Mutating an antibody Fv against the murine coronavirus NendoU domain

Target, the NendoU domain of replicase polyprotein 1ab: APRSEMEKDFMDLDEDVFIAKYSLQDYAFEHVVYGSFNQKIIGGLHLLIGLARRQQKSNLVIQEFVPYDSSIHSYFITDENSGSSKSVCTVIDLLLDDFVDIVKSLNLNCVSKVVNVNVDFKDFQFMLWCNEEKVMTFYP

Starting Fv: VH: QVQLQESGPGLVKPSQTLSLTCSFSGFSLSSSYMLIGWIRQPSGKGLEWLAYIDGNDNKLYNPSLKSRLTISKDTSKNQVSLKITSVTAADTAVYFCARVQNLSFDYWGQGTLVTVSS VL: DIQMTQSTSSLSASVGDRVTITCRASQRVYYILAWYQQKPGKAVKLLIYYASRLYSGVPSRFSGSGSGTDYTLTISSLQQEDFATYFCQQSLSYPRTFGQGTKLEIK

Backbone model:
Amino acid sequence: APRSEMEKDFMDLDEDVFIAKYSLQDYAFEHVVYGSFNQKIIGGLHLLIGLARRQQKSNLVIQEFVPYDSSIHSYFITDENSGSSKSVCTVIDLLLDDFVDIVKSLNLNCVSKVVNVNVDFKDFQFMLWCNEEKVMTFYP
Amino acid sequence: QVQLQESGPGLVKPSQTLSLTCSFSGFSLSSSYMLIGWIRQPSGKGLEWLAYIDGNDNKLYNPSLKSRLTISKDTSKNQVSLKITSVTAADTAVYFCARVQNLSFDYWGQGTLVTVSS
Amino acid sequence: DIQMTQSTSSLSASVGDRVTITCRASQRVYYILAWYQQKPGKAVKLLIYYASRLYSGVPSRFSGSGSGTDYTLTISSLQQEDFATYFCQQSLSYPRTFGQGTKLEIK
């Protein structure tokens, strides 16, 4: 359907090209969706499609906990190429298109304050916070 | 080195409880990051996931069978057990246990056939 | 529940053939899909995980591809030991579900 183009672009395009194509420059997309990777810690990476994209570009070992909620997953992730990045990541089964629509609709003002916003979408509550940059985190 | 092996009763009468044991080696369920699952396959049919258990004793069941299933573990013996109550002919199948890694069943036992017959 | 459909239940082929087995999910599975090989009396073997990653020890003639709801397993040059039943399986949501299988037979 019409939303399949965005997912294909997300998987195929470089991050900066995708962000420019969909006018996402003002959002902290890098952490939440693409993830943050350094030698010791994996951060963000809260959508399943982001996890899938990252696995196609690197060799992640993913170990699953038995979830308490069928739509929210906790994964222990190790990046075998770097050898030491280990994190517990909370991942939500949410369509990329829906996430983008939610983020654009929130009209957050993050310049001078930490802002916590609960947004109900389907069976999810998002808790977002930001200050001088738009950084999002998942509830709980 | 990773190995799993199922054992079961072979033949079970209708309405009885089916008890299965998965014995494994080469890894430990003492880590919260390991899951073992049970999967079954009726003759000539597809595979059906039944249950998961992790190292912290958290459990998840296929909703279609949840009222009849109990999964448990004995970490000191490297064993996971599955019970299915009130069995019928529809429960006749080969039963497998398998380890989960990378969101996939990376090691399976050979399976054990259970026949429900009067 | 996500239904996994393998439209071909049985496929005949000869040694050396290129074989493609398809799998369709009832909704998008975000490449979180595995392929398994089953032979009678033997443990099921993982072939492919994450739609396209070759599992350790699996011959390179096996490959996986696809996106969205449509995924394929390809065997580039069929060998005698490849006659078996092949299943896809999604791990995006619970319950975990499998395709009904495609049996690959000698022509």

The site spans helices bearing E7, M11, L48 and Q55, a strand from L60 to E64, and loops carrying F65 to Y68 and D93 to L95. Antibody residues take the prefix H: (heavy) or L: (light) and are numbered sequentially along each chain; target residues have no prefix. All structures and binding changes here are computed, and none has been measured.

Candidate 1. H:N58, in CDR-H2, rests against V66. What does H:N58K do?

Result: It is predicted to be neutral, so the starting Fv remains the parent sequence. Lysine rests on the same valine, which offers its charge no partner.

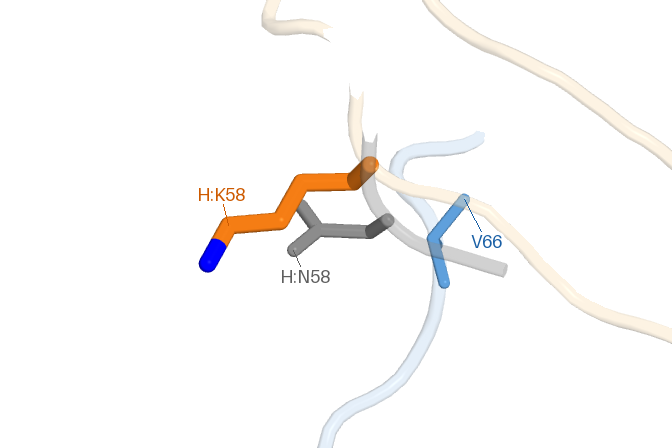
H:N58K beside V66, with the old side chain gray, the new one orange and target residues blue. Throughout, dashed lines are the polar contacts of just the one model drawn; the discussion ignores those that don't recur across predictions.

Candidate 2. H:M34 grazes Q63, H:L35 contacts E64 and V66, and H:L103 contacts E64 and Y75. How do H:M34S, H:L35R and H:L103R fare together?

Result: A large predicted loss, and the set is dropped. No reliable pose emerges; two long arginines may crowd E64 despite their complementary charge.

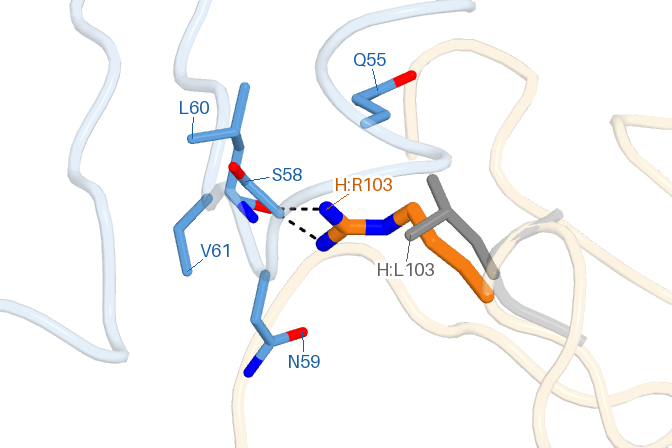
H:L103R with Q55, N59 and V61, the two binders superimposed.

Candidate 3. H:D54 and H:N102 hydrogen-bond to the backbones of V66 and I62, respectively. H:K59 grazes V66, while L:Y30 bonds to E7 and touches I49 and L95. What follows from H:D54M, H:K59M, H:N102V and L:Y30M?

Result: They are predicted to impair binding severely and are discarded. The pose is uncertain, though removing several hydrogen-bonding side chains is a plausible cause.

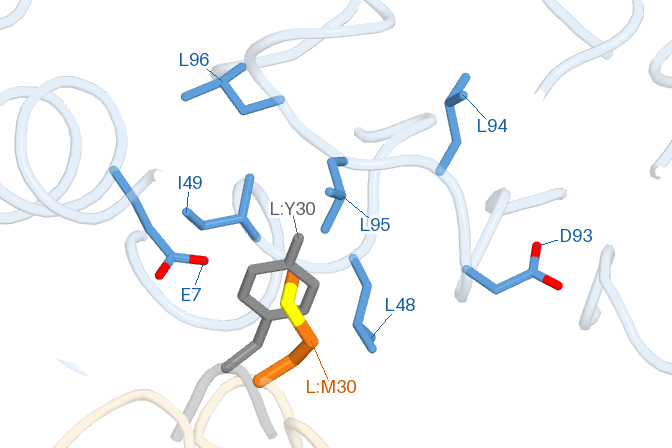
L:Y30M near E7, I49 and L95.

Candidate 4. L:I32, in CDR-L1, leans on L48. What happens when L:I32V shortens it?

Result: A slight predicted gain makes this the parent sequence. Valine has no persistent target contact, while L:Y30 now reaches L48. The contacts do not clearly explain the gain.

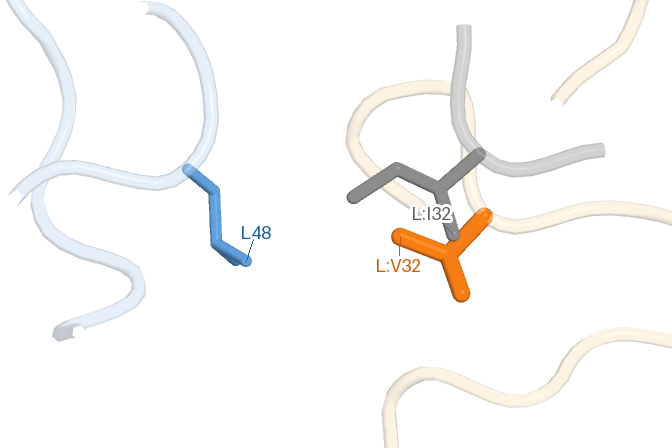
L:I32V beside L48.

Candidate 5. Neither L:V32 nor L:S93 steadily touches the target. What do L:V32I and L:S93G change?

Result: The pair is predicted to be neutral, and valine stays. Isoleucine regains L48 as L:L92 loses it, perhaps an even trade; glycine makes no lasting contact.

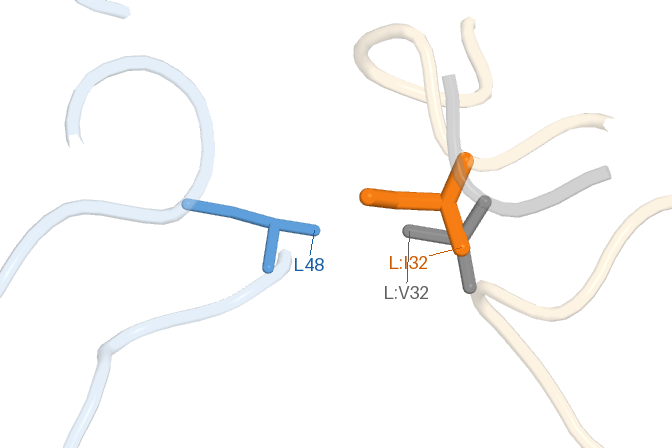
L:V32I beside L48.

Candidate 6. H:M34 skims Q63, and L:Y94, in CDR-L3, hydrogen-bonds to E64 and lies against P67. What about H:M34K with L:Y94E?

Result: The pair is predicted to be deleterious and is dropped. Lysine only brushes Q63 and E64. Glutamate keeps P67 but loses the bond to E64, which may repel it.

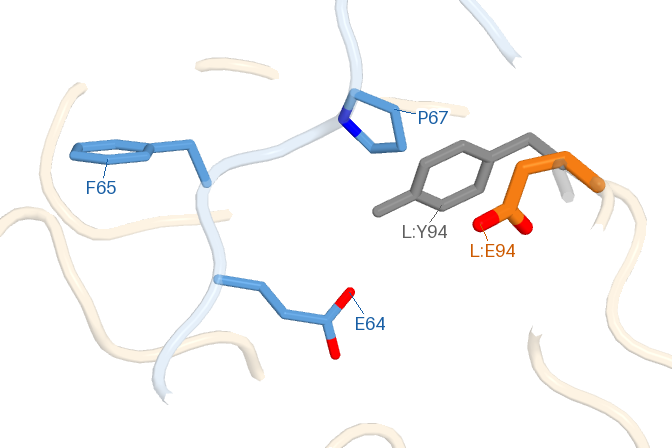
L:Y94E with E64, F65 and P67.

Candidate 7. H:L35, in CDR-H1, sits against E64. How does a positive charge, H:L35K, fare there?

Result: It is predicted to diminish binding, so leucine stays. Lysine forms a salt bridge with E64 and bonds to its backbone, but other residues lose contacts with V61, I62 and V66. Burying the charge may cost more than pairing it repays.

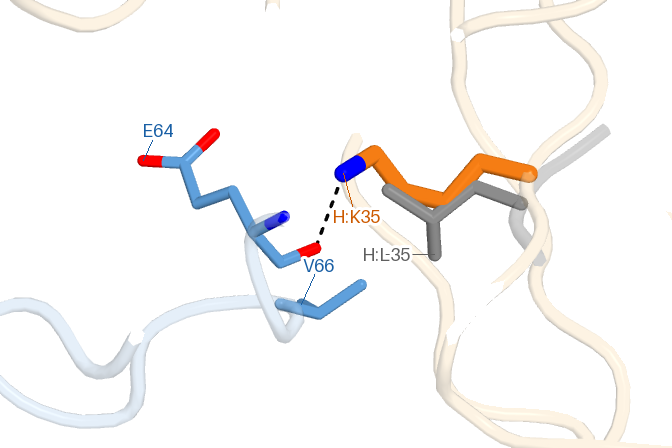
H:L35K with E64 and V66.

Candidate 8. H:N102, in CDR-H3, touches V61 and bonds to the I62 backbone through both its main chain and side chain. What does H:N102Y do?

Result: Binding is predicted to fall sharply, and asparagine stays. No dependable pose is found. A bulky ring probably cannot reproduce the small amide's fit against the strand.

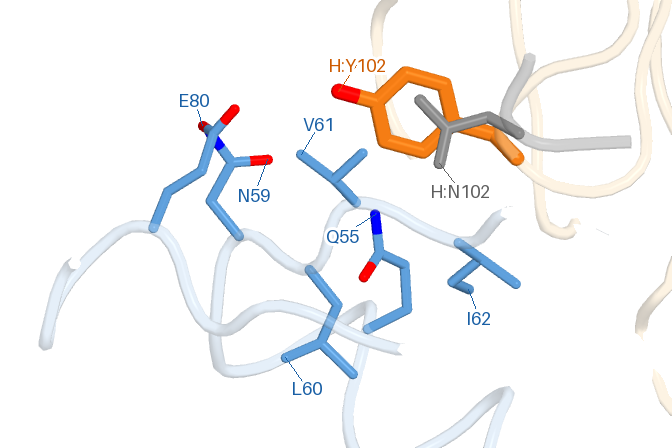
H:N102Y near Q55, V61 and I62.

Candidate 9. H:L103 contacts I62, E64 and Y75, and L:L92 contacts L48. What comes of H:L103A with L:L92Y?

Result: A predicted loss, with no trustworthy pose, leaves the parent sequence unchanged. Alanine may leave a gap over the strand, but neither mutation is tested alone.

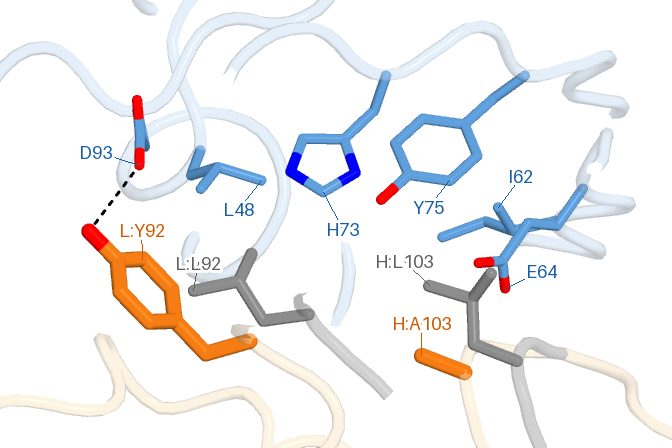
L:L92Y and H:L103A with L48, E64, Y75 and D93.

Candidate 10. L:Y30 lies on L48 and L95. In CDR-L2, L:S52 has no regular partner, and L:R53 bonds to N59 and the Q55 backbone. How do L:Y30T, L:S52I and L:R53K fare?

Result: They are predicted to improve binding and are carried forward. Threonine bonds to E7 and keeps L95, isoleucine reaches M11 and Q56, and lysine preserves arginine's bonds. The added nonpolar contact with the helices may contribute.

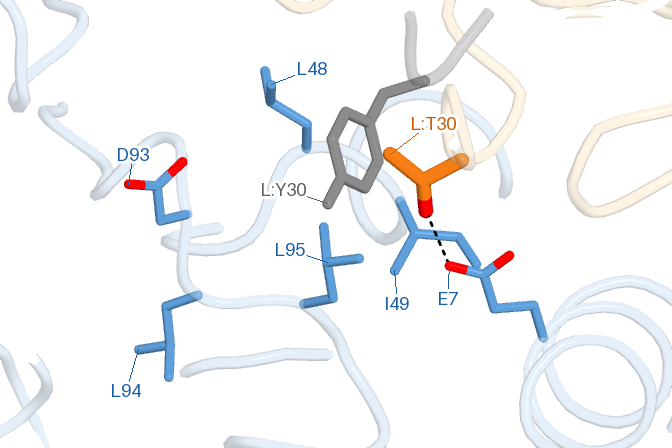
L:Y30T near E7, L48 and L95.

Candidate 11. H:Y33 touches Q63, F65 and F76, and H:N58 touches V66. L:T30 meets E7 and L95, and L:I52 meets M11 and Q56. What if H:Y33N and H:N58R accompany the reversions L:T30Y and L:I52S?

Result: No clear change is predicted, and none is kept. Asparagine loses F65 and serine disengages, while arginine bonds to the V66 backbone and tyrosine covers L48 and I49. These effects may cancel.

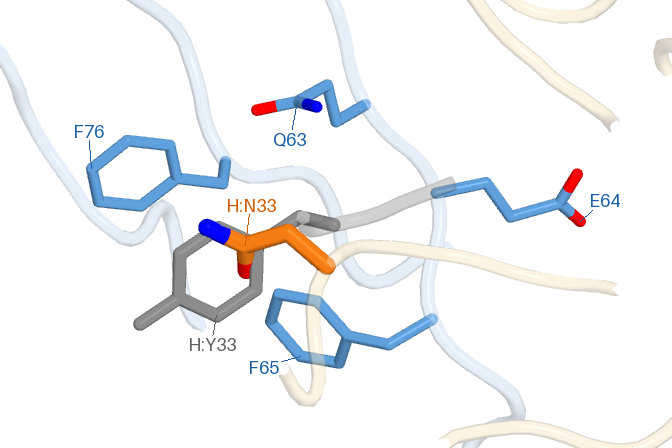
H:Y33N with Q63, F65 and F76.

Candidate 12. H:N56 just brushes F65, and H:L103 now only skims L48 and E64. What do H:N56L and H:L103N bring?

Result: The pair is predicted to be slightly beneficial and joins the parent sequence. H:L56 has no stable contact, whereas H:N103 hydrogen-bonds to E64. A compact, uncharged donor may suit that carboxylate, though its effect is not isolated.

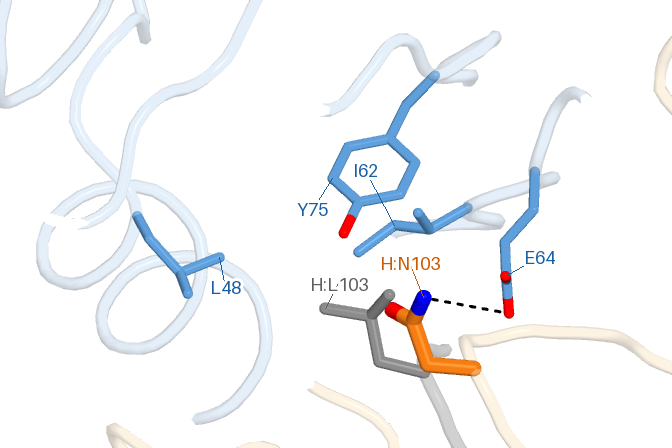
H:L103N near L48, I62, E64 and Y75.

Candidate 13. H:Y33 lies against Q63, F65 and F76, H:N58 against V66, and L:L92 against L48; L:Y55 has no steady partner. What about H:Y33H, H:N58K, L:Y55R and L:L92Y?

Result: Together they are predicted to boost binding slightly, and all are kept. Histidine retains tyrosine's partners, and L:R55 stays unengaged. Lysine adds Y68 and a bond to the V66 backbone, while L:Y92 keeps L48 and bonds to D93. The new bonds may help, although H:N58K alone is predicted to be neutral in the starting Fv.

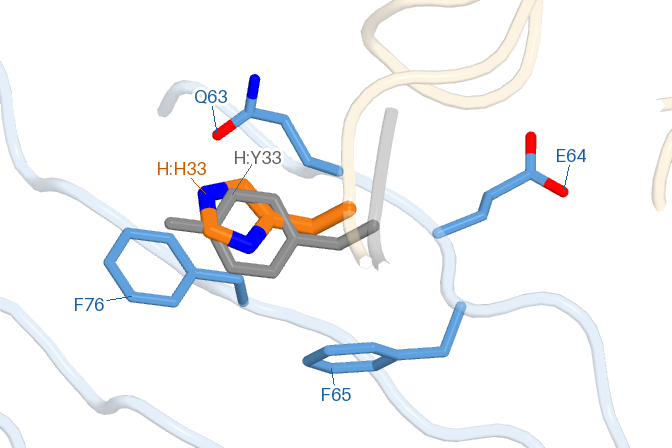
H:Y33H with Q63, F65 and F76.

Candidate 14. H:K58 engages V66 and Y68. L:R28 forms a salt bridge with D93, and L:T30 hydrogen-bonds to D93 while touching L48 and I49. How do H:K58Y, L:R28I and L:T30L fare?

Result: The predicted loss is large, so the parent sequence stands. The pose is unresolved, but isoleucine and leucine cannot supply the polar interactions with D93, which may be part of the cause.

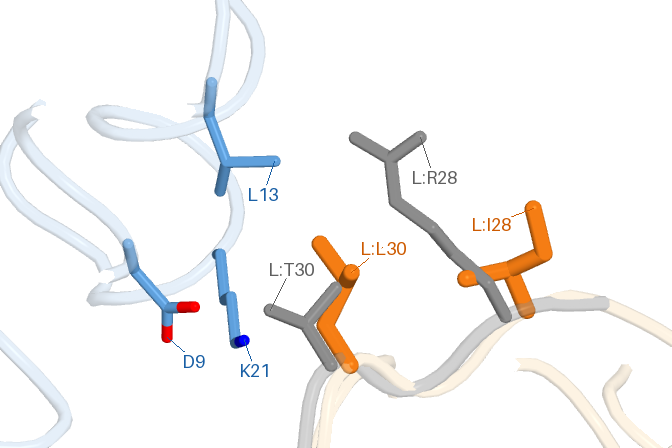
L:T30L and L:R28I with D9, L13 and K21, the two binders superimposed.

Candidate 15. H:S32 touches F65, H:H33 meets Q63, F65 and F76, and H:K58 engages V66 and Y68; L:V29 has no lasting contact. What follows from H:S32R, H:H33Y, H:K58N and L:V29I?

Result: The set is predicted to be neutral and is not adopted. Arginine keeps F65, and isoleucine remains unengaged. Tyrosine adds V88 and a backbone hydrogen bond with Q63, possibly offsetting asparagine's loss of Y68 and the V66 bond.

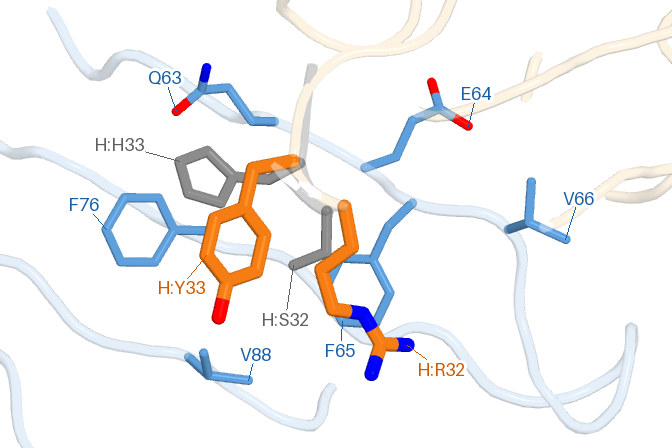
H:H33Y and H:S32R near Q63, F65, F76 and V88.

Candidate 16. H:S32, in CDR-H1, rests on F65. What does H:S32M do alone?

Result: Predicted binding is about the same, and serine stays. Methionine makes no consistent contact, suggesting that this position contributes little.

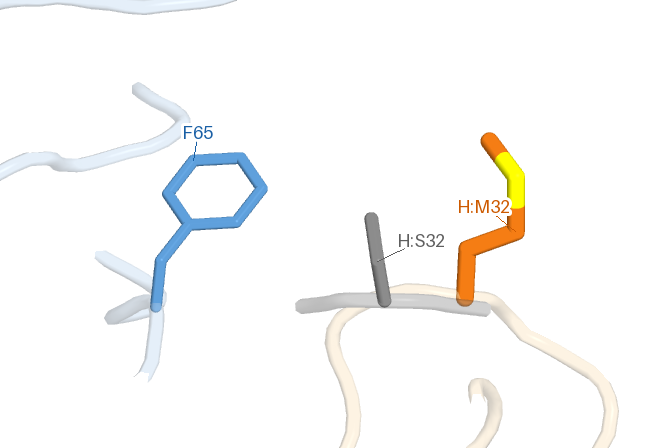
H:S32M beside F65.

Candidate 17. H:V100 touches E64. L:Y31 bonds to E7 and lies on M11, I49 and A52, while L:K53 touches Q56 and bonds to N59 and the S58 backbone. What comes of H:V100K, L:Y31F and L:K53L?

Result: They are predicted to impair binding and are dropped. Lysine forms a salt bridge with E64, but phenylalanine and leucine make only packing contacts. The missing hydrogen bonds, or the cost of burying lysine, may outweigh the bridge.

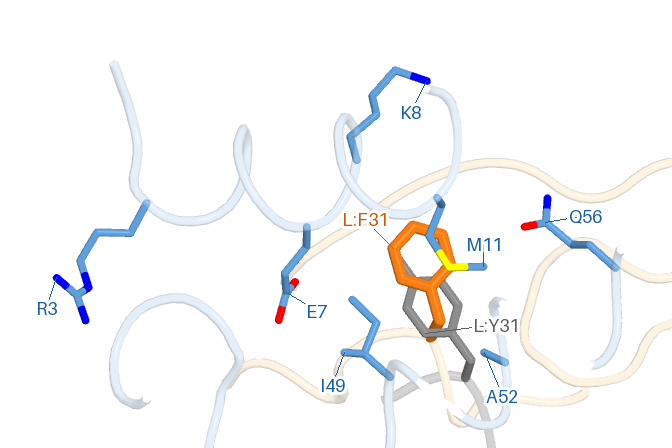
L:Y31F with E7, M11, I49 and A52.

The best design is candidate 13, with a large predicted gain over the start: VH: QVQLQESGPGLVKPSQTLSLTCSFSGFSLSSSHMLIGWIRQPSGKGLEWLAYIDGLDKKLYNPSLKSRLTISKDTSKNQVSLKITSVTAADTAVYFCARVQNNSFDYWGQGTLVTVSS VL: DIQMTQSTSSLSASVGDRVTITCRASQRVTYVLAWYQQKPGKAVKLLIYYAIKLRSGVPSRFSGSGSGTDYTLTISSLQQEDFATYFCQQSYSYPRTFGQGTKLEIK

It carries H:Y33H, H:N56L, H:N58K, H:L103N, L:Y30T, L:I32V, L:S52I, L:R53K, L:Y55R and L:L92Y.

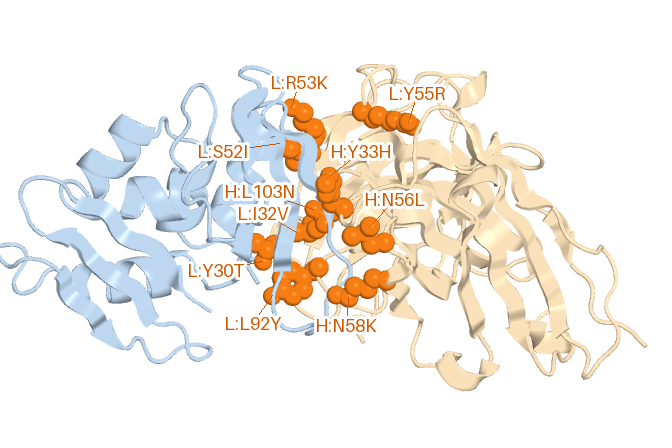
The final complex, with the target pale blue, the Fv pale orange and side chains that differ from the start as orange spheres.

Along the target's strand, the predictions favor asparagine at H:102, bonded to the I62 backbone. They favor surrounding E64 with the hydrogen-bond donors H:N103 and L:Y94, the existing salt bridge from L:R96, and nonpolar H:L35 and H:V100. The adjoining loop appears more tolerant, accepting histidine or tyrosine at H:33 and several side chains at H:32 and H:58.

Over the helices and D93, the favored light chain combines packing with polar bonds: L:Y31 to E7, L:K53 to S58 and N59, and L:R28, L:T30 and L:Y92 to D93, with nonpolar L:I52 against Q56.

The predictions argue against a bulky ring at H:102 and lysine at H:35. Less directly, since the evidence comes from combined mutations, they also discourage other added charges around E64 and nonpolar replacements for hydrogen-bonding side chains.